A tyrosine on a loop, with arginines nearby and a patch of nonpolar side chains beyond, is the landmark of this binding site. It belongs to our target, a cyclophilin TM1367-like domain-containing protein from Thermofilum.

Target sequence: MIARVGKISRLDYARVARIALEAEWGEVEVEIPERVLREAGLALSEGDSVNVEVAKEAGSLDEWDVVMGGEVYLKASNPFRVYASLGGLQLVLKSERDYERFQVGEKVYVKLRKTR

Starting minibinder, 90 residues: PEILKIPMEFKGRKFEILARVVGADSPLTPEEIEDVKAKTLEMMNFEFKEFDEVGLLDELLAAYQAKPIVGYLALSSGQHVIVEVKLKVQ

A model of the two together, with the target as the first chain:
Amino acid sequence: MIARVGKISRLDYARVARIALEAEWGEVEVEIPERVLREAGLALSEGDSVNVEVAKEAGSLDEWDVVMGGEVYLKASNPFRVYASLGGLQLVLKSERDYERFQVGEKVYVKLRKTR
Amino acid sequence: PEILKIPMEFKGRKFEILARVVGADSPLTPEEIEDVKAKTLEMMNFEFKEFDEVGLLDELLAAYQAKPIVGYLALSSGQHVIVEVKLKVQ
């Protein structure tokens, strides 16, 4: 599904980009190492479009430029949020849809693909 | 792999960070091990501040006390490291 790239920030202790992805169902905030973005050829700027999927399984890797998997470690409401660690990288799902889909301890995967 | 014990204080509360390196590009030098300690502390301080700002600090502390949570670090040497992190309240 298509998301718009929102705010991008950098975390120096890990040399990662923290990227907000604004999708129809809610926001996905994901940390991606700068080197992974370069290696995948995924140059993202605020306002760009990117395909994003949040899943319980890795599935086929052939269709995606970046696939990262991890585990949910915290949930909160007001507002709805799901926090996961993707091999040490933070994923925050900001939507009622994803809050209802995932429980603490479950596996989660975020998948990104360039548009066109 | 040796557990690194790193003291931490946040808003007058004292914690011990229990960190274990579970992934690295190459074997760590003693200097890199000290850098892991410094970078882990920096990561934890940043995360505590963020979660405190949104009213979730106690929930975060409970999560770190219940089971290890993985962290990702970039050392000054250029090496990247994965740590398992758990908290112990003092």
């Amino acid at each position: 599904m298509i998301a718009r790239v929102g705010k991008i920030s950098r975390l120096d202790y890990a040399r990662v980009a923290r990227i907000a992805l604004e999708a129809e169902w809610g926001e996905v905030e994901v940390e991606i190492p700068e080197r992974v973005l370069r290696e995948a050829g995924l140059a993202l700027s605020e306002g760009d479009s990117v395909n994003v999927e949040v899943a319980k399984e890795a599935g086929s890797l052939d269709e995606w430029d970046v696939v990262m998997g991890g585990e949910v470690y915290l949930k909160a409401s007001n507002p709805f949020r799901v926090y996961a660690s993707l091999g040490g990288l933070q994923l925050v799902l900001k939507s009622e849809r994803d809050y209802e889909r995932f429980q603490v301890g479950e596996k989660v995967y975020v998948k990104l693909r360039k548009t066109r | 792999p040796e557990i690194l014990k790193i003291p931490m204080e946040f808003k007058g509360r004292k914690f011990e960070i229990l960190a274990r390196v579970v992934g690295a590009d190459s074997p760590l030098t003693p200097e890199e091990i000290e850098d892991v300690k410094a970078k882990t502390l920096e990561m934890m301080n940043f995360e505590f501040k963020e979660f405190d700002e949104v009213g979730l600090l106690d929930e975060l502390l409970a999560a770190y006390q219940a089971k290890p949570i993985v962290g990702y670090l970039a050392l000054s040497s250029g090496q990247h490291v994965i740590v398992e992190v758990k908290l112990k309240v003092q």

Every structure and outcome here is a computed prediction, not a lab measurement.

The tyrosine is target Y13. The binder's first helix lies against it, while the third strand hydrogen-bonds to its backbone and the second helix covers target L74, A76 and Y83. Mutations are always in the binder, and each variant is built on and compared with the current lead, initially the starting design.

## Variant 1: D25E

Problem: Might the D25E variant be expected to bind the target more poorly?

Solution: No; predicted binding is similar, and the lead stays. Binder D25 sits in a loop and only grazes target R35. Glutamate, one carbon longer, reaches it to form a salt bridge, but a charge pair on a loop may gain little over contact with water.

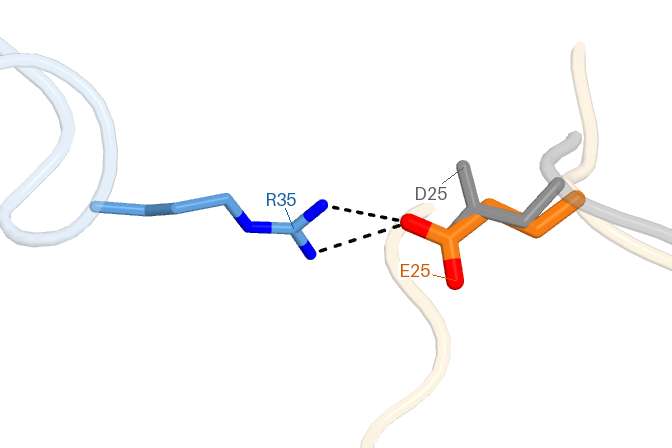
D25E beside target R35, with the old side chain gray, the new one orange and target residues blue. Here and below, any dashes link polar atoms that lie close in one sampled model; the discussion ignores those that don't recur across predictions.

## Variant 2: E42K+Y72I+Q79F

Problem: Does E42K+Y72I+Q79F make this binder stickier to the target?

Solution: No, it is predicted to be less sticky and is set aside. In the third strand, isoleucine keeps the tyrosine's contacts with target G88 and L89 but loses A14, V16 and P33. In the first helix, K42 only brushes target Y13, where glutamate rested against it. Binder position 79 stays marginal. Lost packing is a plausible cause, though no mutation is isolated.

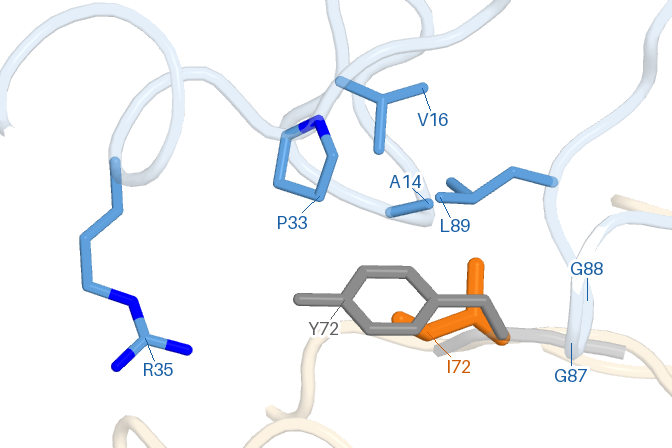
Y72I with target A14, V16, P33, R35, G87, G88 and L89.

## Variant 3: E50V

Problem: Does E50V leave the target bound more firmly than the current lead does?

Solution: No, far less firmly in the prediction, so E50 stays. This first-helix glutamate forms a salt bridge with target R18, whereas short, uncharged valine finds no lasting partner. The hydrogen bond from binder G78's backbone to target R15 also disappears. The charge pair looks important.

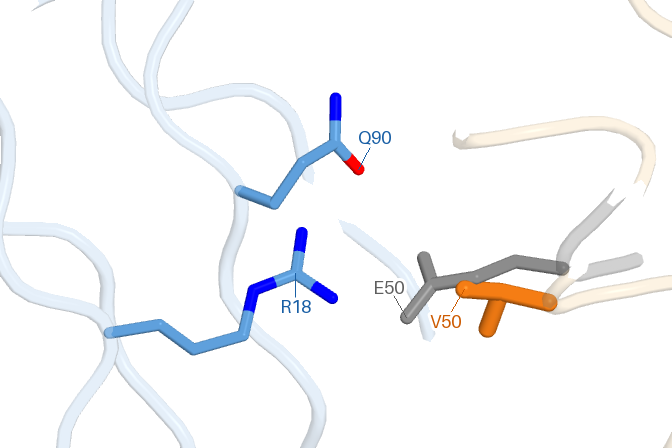
E50V with target R18 and Q90.

## Variant 4: Y72I

Problem: Does Y72I alone confer improved recognition of the target?

Solution: No, predicted recognition worsens greatly, and Y72 stays. Its ring spans target A14, V16, P33, G88 and L89, while isoleucine reaches only G87, G88 and L89. Binder H80 also trades target R35 for the backbone of A14. A compact, branched side chain seems unable to cover this broad patch. The contacts do not explain why variant 2 suffers less.

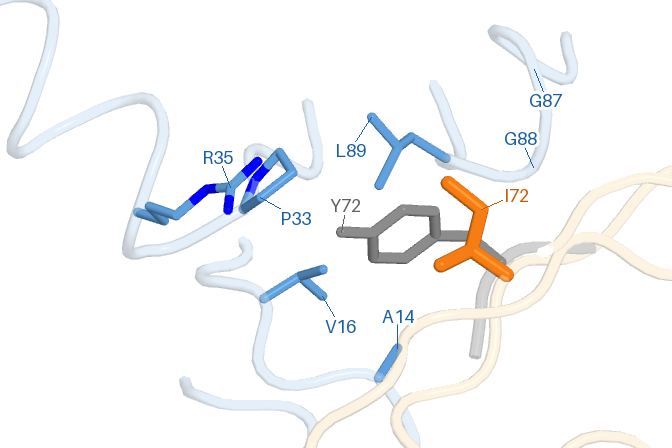
Y72I among target A14, V16, P33, R35 and G87 to L89.

## Variant 5: E47R

Problem: Which direction does affinity for the target move with E47R?

Solution: Upward, by prediction, making this the current lead. On the first helix, E47 hydrogen-bonds to target Y73. Arginine instead forms a salt bridge with target E31, hydrogen-bonds to Y13 and lies against Q90. Target Y13 also gains binder L73 as a neighbor and loses F46. Arginine's reach and charge apparently outweigh the like-charge pairings that arise, R47 near target R18 and binder E50 near target E29.

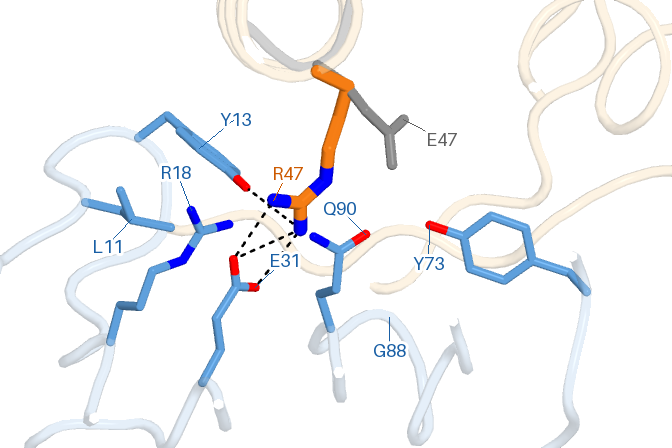
E47R with target L11, Y13, R18, E31, Y73, G88 and Q90.

## Variant 6: D25E

Problem: With R47 in place, might D25E be expected to weaken binding?

Solution: No; modelled binding is similar, and the lead is unchanged. The longer loop side chain again turns a glancing contact with target R35 into a salt bridge, and again that alone is not enough.

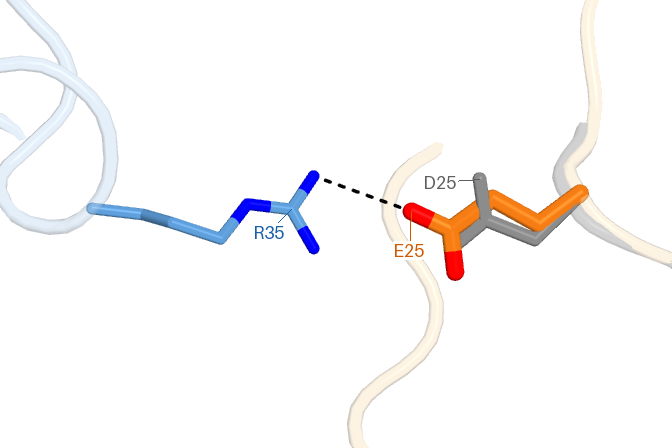
D25E next to target R35.

## Variant 7: F46Q+R47L+H80Y

Problem: Does F46Q+R47L+H80Y make the binder stickier?

Solution: No, it is predicted to be about equally sticky, so the lead stands. Leucine gives up R47's bonds to target E31 and Y13, and Q46 meets target Y13 in place of L11 and R18. In the fourth strand, Y80 lies against target R15 and R35, while binder Y72 takes over hydrogen bonding to R35. Gains on the strands may offset losses on the helix.

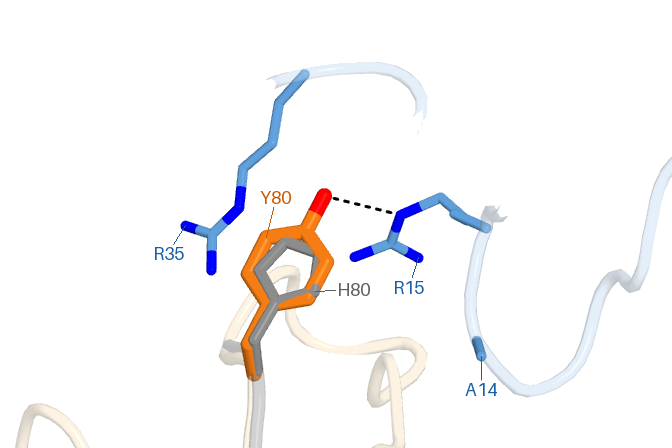
H80Y with target A14, R15 and R35.

## Variant 8: D25E+L61I

Problem: I'm curious: does D25E+L61I hold the target more firmly than the current lead?

Solution: Yes, more firmly as modelled, and both mutations carry forward. E25 makes its salt bridge with target R35, while position 61, in the binder's second helix, has no persistent target contact before or after. Since D25E alone makes no clear difference, L61I seems to matter, by itself or in combination. The contacts do not show how.

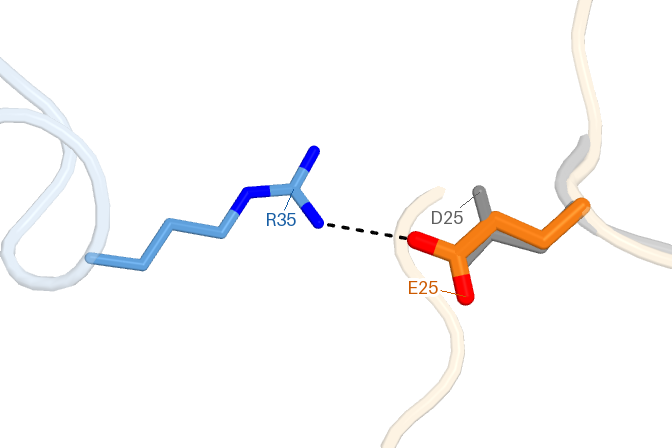
The D25E mutation and target R35.

## Variant 9: K39F+F46M+E50D

Problem: Does K39F+F46M+E50D improve recognition of the target?

Solution: No, computed recognition worsens, and these first-helix mutations are dropped. F39 still meets target Y13, and M46 keeps target L11 but swaps R18 for Y13. The shorter D50 retains the salt bridge to target R18 but loses a hydrogen bond to Q90. Binder R47 shifts its hydrogen bonding from target Y13 to G88 and Q90. Any of these changes could contribute.

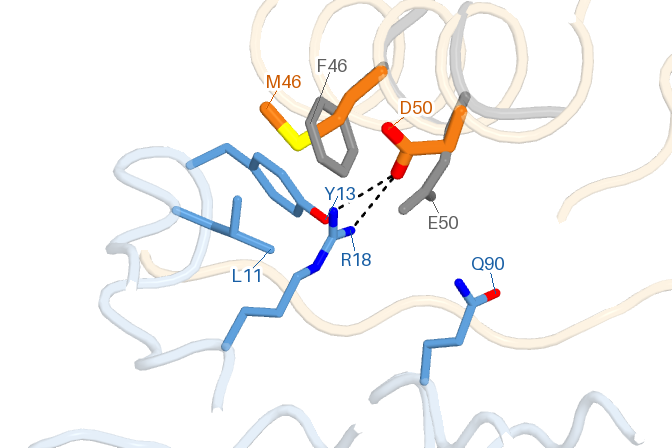
F46M+E50D with target L11, Y13, R18 and Q90.

## Variant 10: E42Y+I69H+L73I

Problem: Which way does affinity move with E42Y+I69H+L73I?

Solution: Predicted affinity moves upward, and this becomes the current lead. The partners stay the same: binder positions 42 and 73 touch target Y13, and position 69, in the third strand, touches target Y73. Hydrogen bonds from binder R47 to target Y13 and from binder V70 to target S85 are actually lost. Rings may fit better against the tyrosines, and isoleucine generally suits a strand, but the credit cannot be divided.

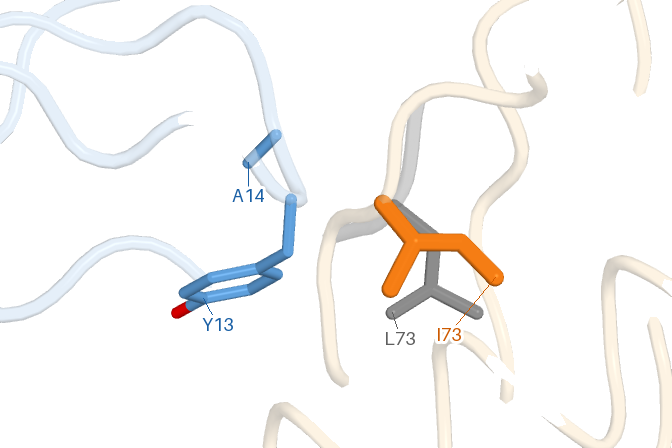
L73I with target Y13 and A14.

## Variant 11: R47L+F51M+Y72M

Problem: Might R47L+F51M+Y72M be expected to bind more poorly?

Solution: Yes, much poorer binding is expected, and the lead stays. L47 cannot form the salt bridge with target E31. Binder F51, on the first helix, contacts target Y73, L74, Y83 and Q90, but methionine keeps only Y83. M72 likewise keeps only target L89. Flexible chains appear to be poor substitutes for broad rings here, though the mutations are tested together.

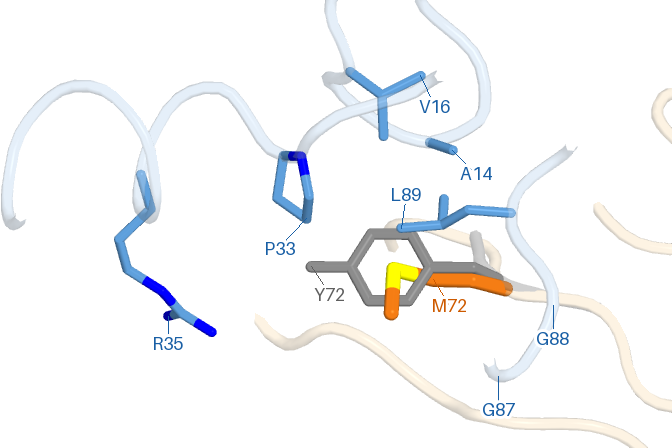
Y72M with target A14, V16, P33, R35 and G87 to L89.

## Variant 12: K39I

Problem: Does K39I make the binder stickier?

Solution: No, it is predicted to be far less sticky, so K39 stays. Lysine lies along target Y13, whereas isoleucine meets A14, and the whole binder shifts. Binder M43 moves from target Y13 to L11, and V70 and Y72 lose target G88 and A14, respectively. Branching close to the backbone may disturb how this helix seats against the tyrosine.

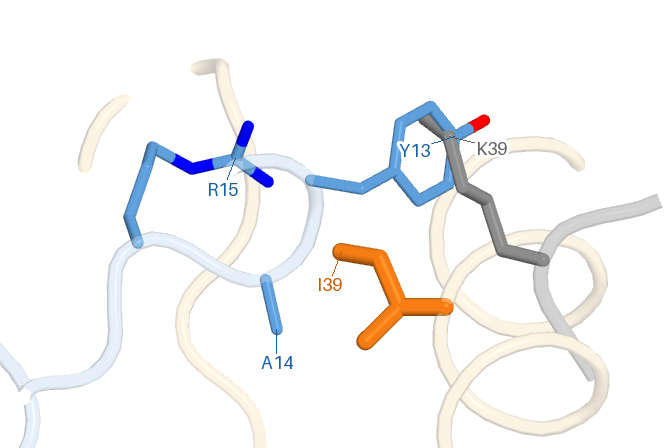
K39I with target Y13, A14 and R15.

## Variant 13: M43V+I73M

Problem: Does M43V+I73M leave the target more firmly bound?

Solution: No, the predicted hold is far weaker, and neither mutation is kept. V43 still touches target Y13 from the helix, but M73 leaves it and only skims A14. Next along the strand, binder A74 and L75 lose their backbone hydrogen bonds to target Y13 and R15. The pair of mutations may unsettle the strand's alignment with the target.

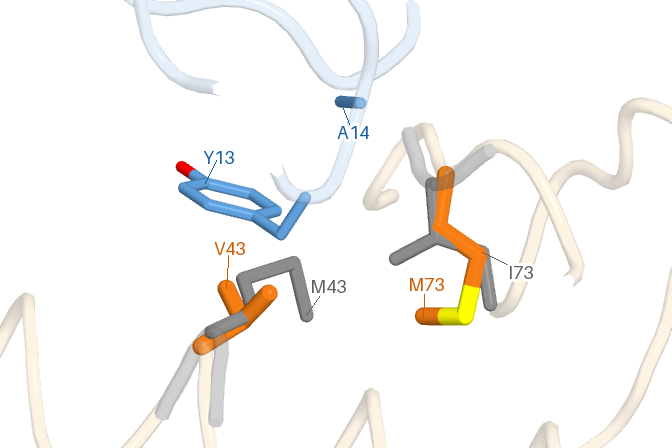
M43V+I73M with target Y13 and A14.

## Variant 14: A74W

Problem: Does A74W confer better recognition of the target?

Solution: No, modelled recognition worsens, and alanine stays. Tryptophan preserves the backbone bond to target Y13 and the contacts with A14 and R15, and even reaches R35. However, neighboring binder L75 loses its backbone bond to target R15. The added bulk probably costs more in strand positioning than it earns in contact.

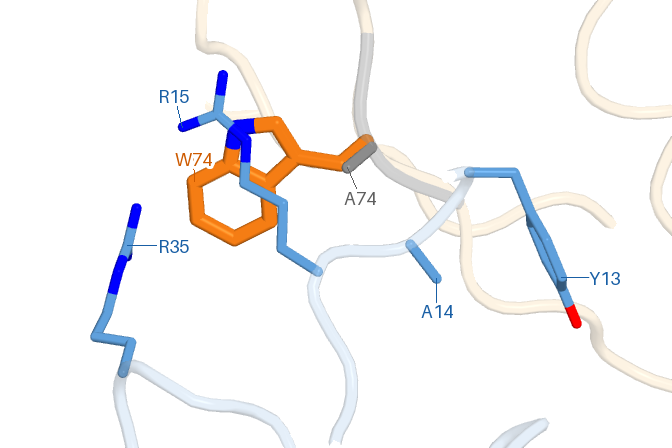
A74W with target Y13, A14, R15 and R35.

## Variant 15: E25D+Y42Q+Y72D

Problem: Where does affinity go with E25D+Y42Q+Y72D?

Solution: Sharply downward in the prediction, leaving the lead in place. D25 loses the salt bridge with target R35, Q42 scarcely reaches target Y13, and binder I73 loses that tyrosine too. D72 retains only target L89. A short, charged side chain facing a largely nonpolar patch is a likely liability, in line with the other replacements of Y72.

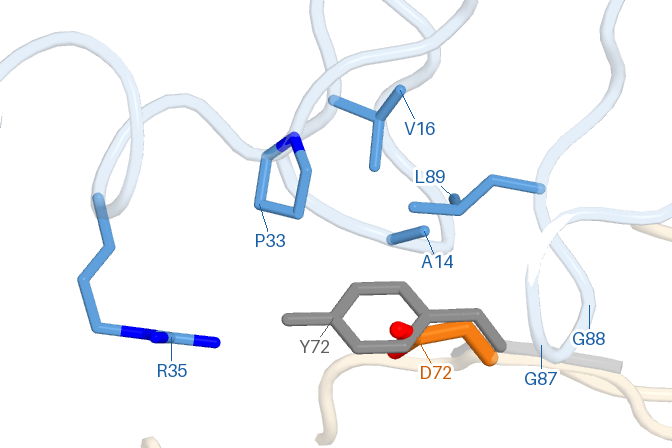
Y72D with target A14, V16, P33, R35 and G87 to L89.

## Variant 16: E59D+K67L+L75H

Problem: Might E59D+K67L+L75H be expected to bind more poorly?

Solution: Yes, far poorer binding is expected, so none is kept. On the second helix, D59 still contacts target L74. Leucine at loop position 67 removes the salt bridge with target E71, H75 loses the backbone bond to target R15, and binder Y72 slips off target A14. The lost polar contacts are plausible causes, though not separately tested.

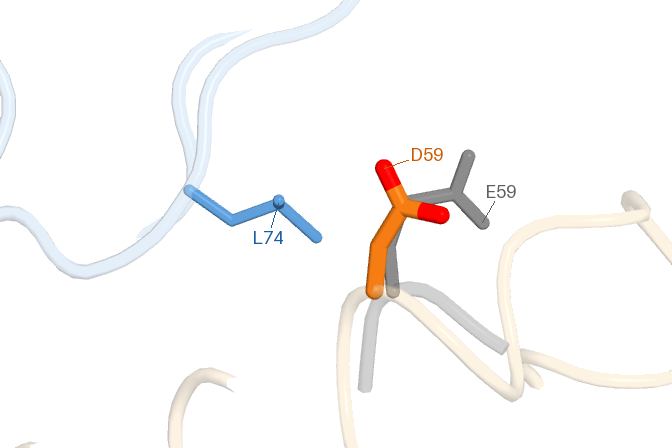
E59D beside target L74.

## Variant 17: K39A+F51L+I73L

Problem: Does K39A+F51L+I73L make the binder stickier?

Solution: No, it is computed to be much less sticky, and the lead holds. A39 falls short of target Y13, although binder L73 still touches it. L51 keeps target Y83 but loses Y73, L74 and Q90, and binder F46 leaves target R18. New hydrogen bonds from binder R47 to target Y13 and from E50 to target Q90 apparently cannot make up for the thinner packing.

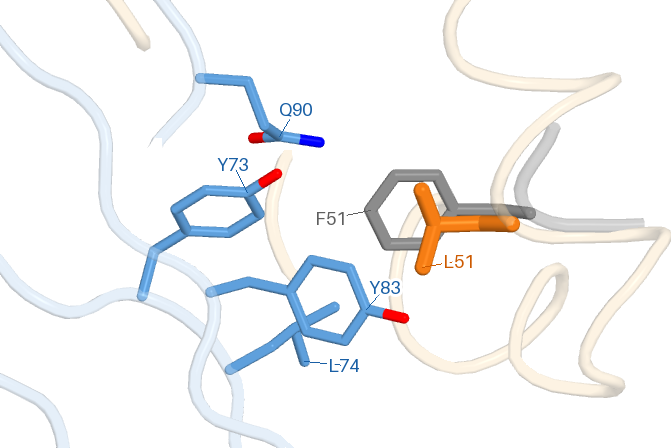
F51L with target Y73, L74, Y83 and Q90.

## What this target wants

The best design overall is variant 10, which carries D25E+E42Y+E47R+L61I+I69H+L73I and is predicted to bind far better than the start, with a confidently modelled interface.

Final sequence: PEILKIPMEFKGRKFEILARVVGAESPLTPEEIEDVKAKTLYMMNFRFKEFDEVGLLDELIAAYQAKPHVGYIALSSGQHVIVEVKLKVQ

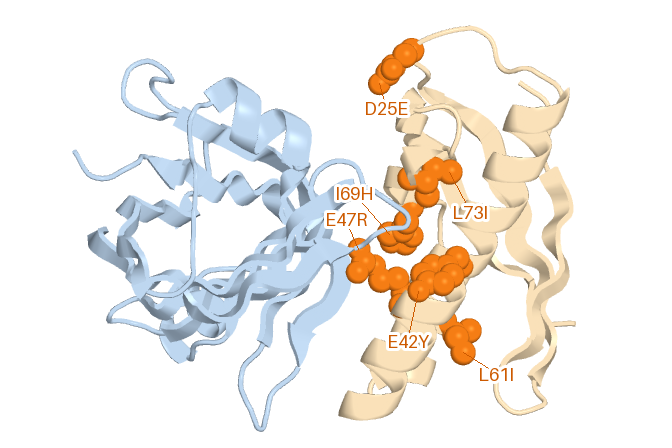
The final complex, with the target pale blue, the binder pale orange and side chains that differ from the start as orange spheres.

The predictions favor a binder that surrounds target Y13, here with K39, Y42, M43, F46 and I73, while the backbones of A74 and L75 hydrogen-bond to target Y13 and R15. They also favor broad aromatic rings: most clearly binder Y72 across target A14, V16, P33, G88 and L89, and probably F51 against target Y73, L74, Y83 and Q90.

Among charges, the best supported are binder E50 facing target R18 and R47 facing target E31. Binder K67 opposite target E71 may help too, while E25 opposite target R35 is favored only alongside I61.

The changes to avoid, by these predictions, are shrinking the rings at binder positions 72 and probably 51, removing the acid at 50, placing isoleucine at 39 and crowding position 74. An added contact is unlikely to pay if it disturbs the strand's backbone bonds or the fit around target Y13.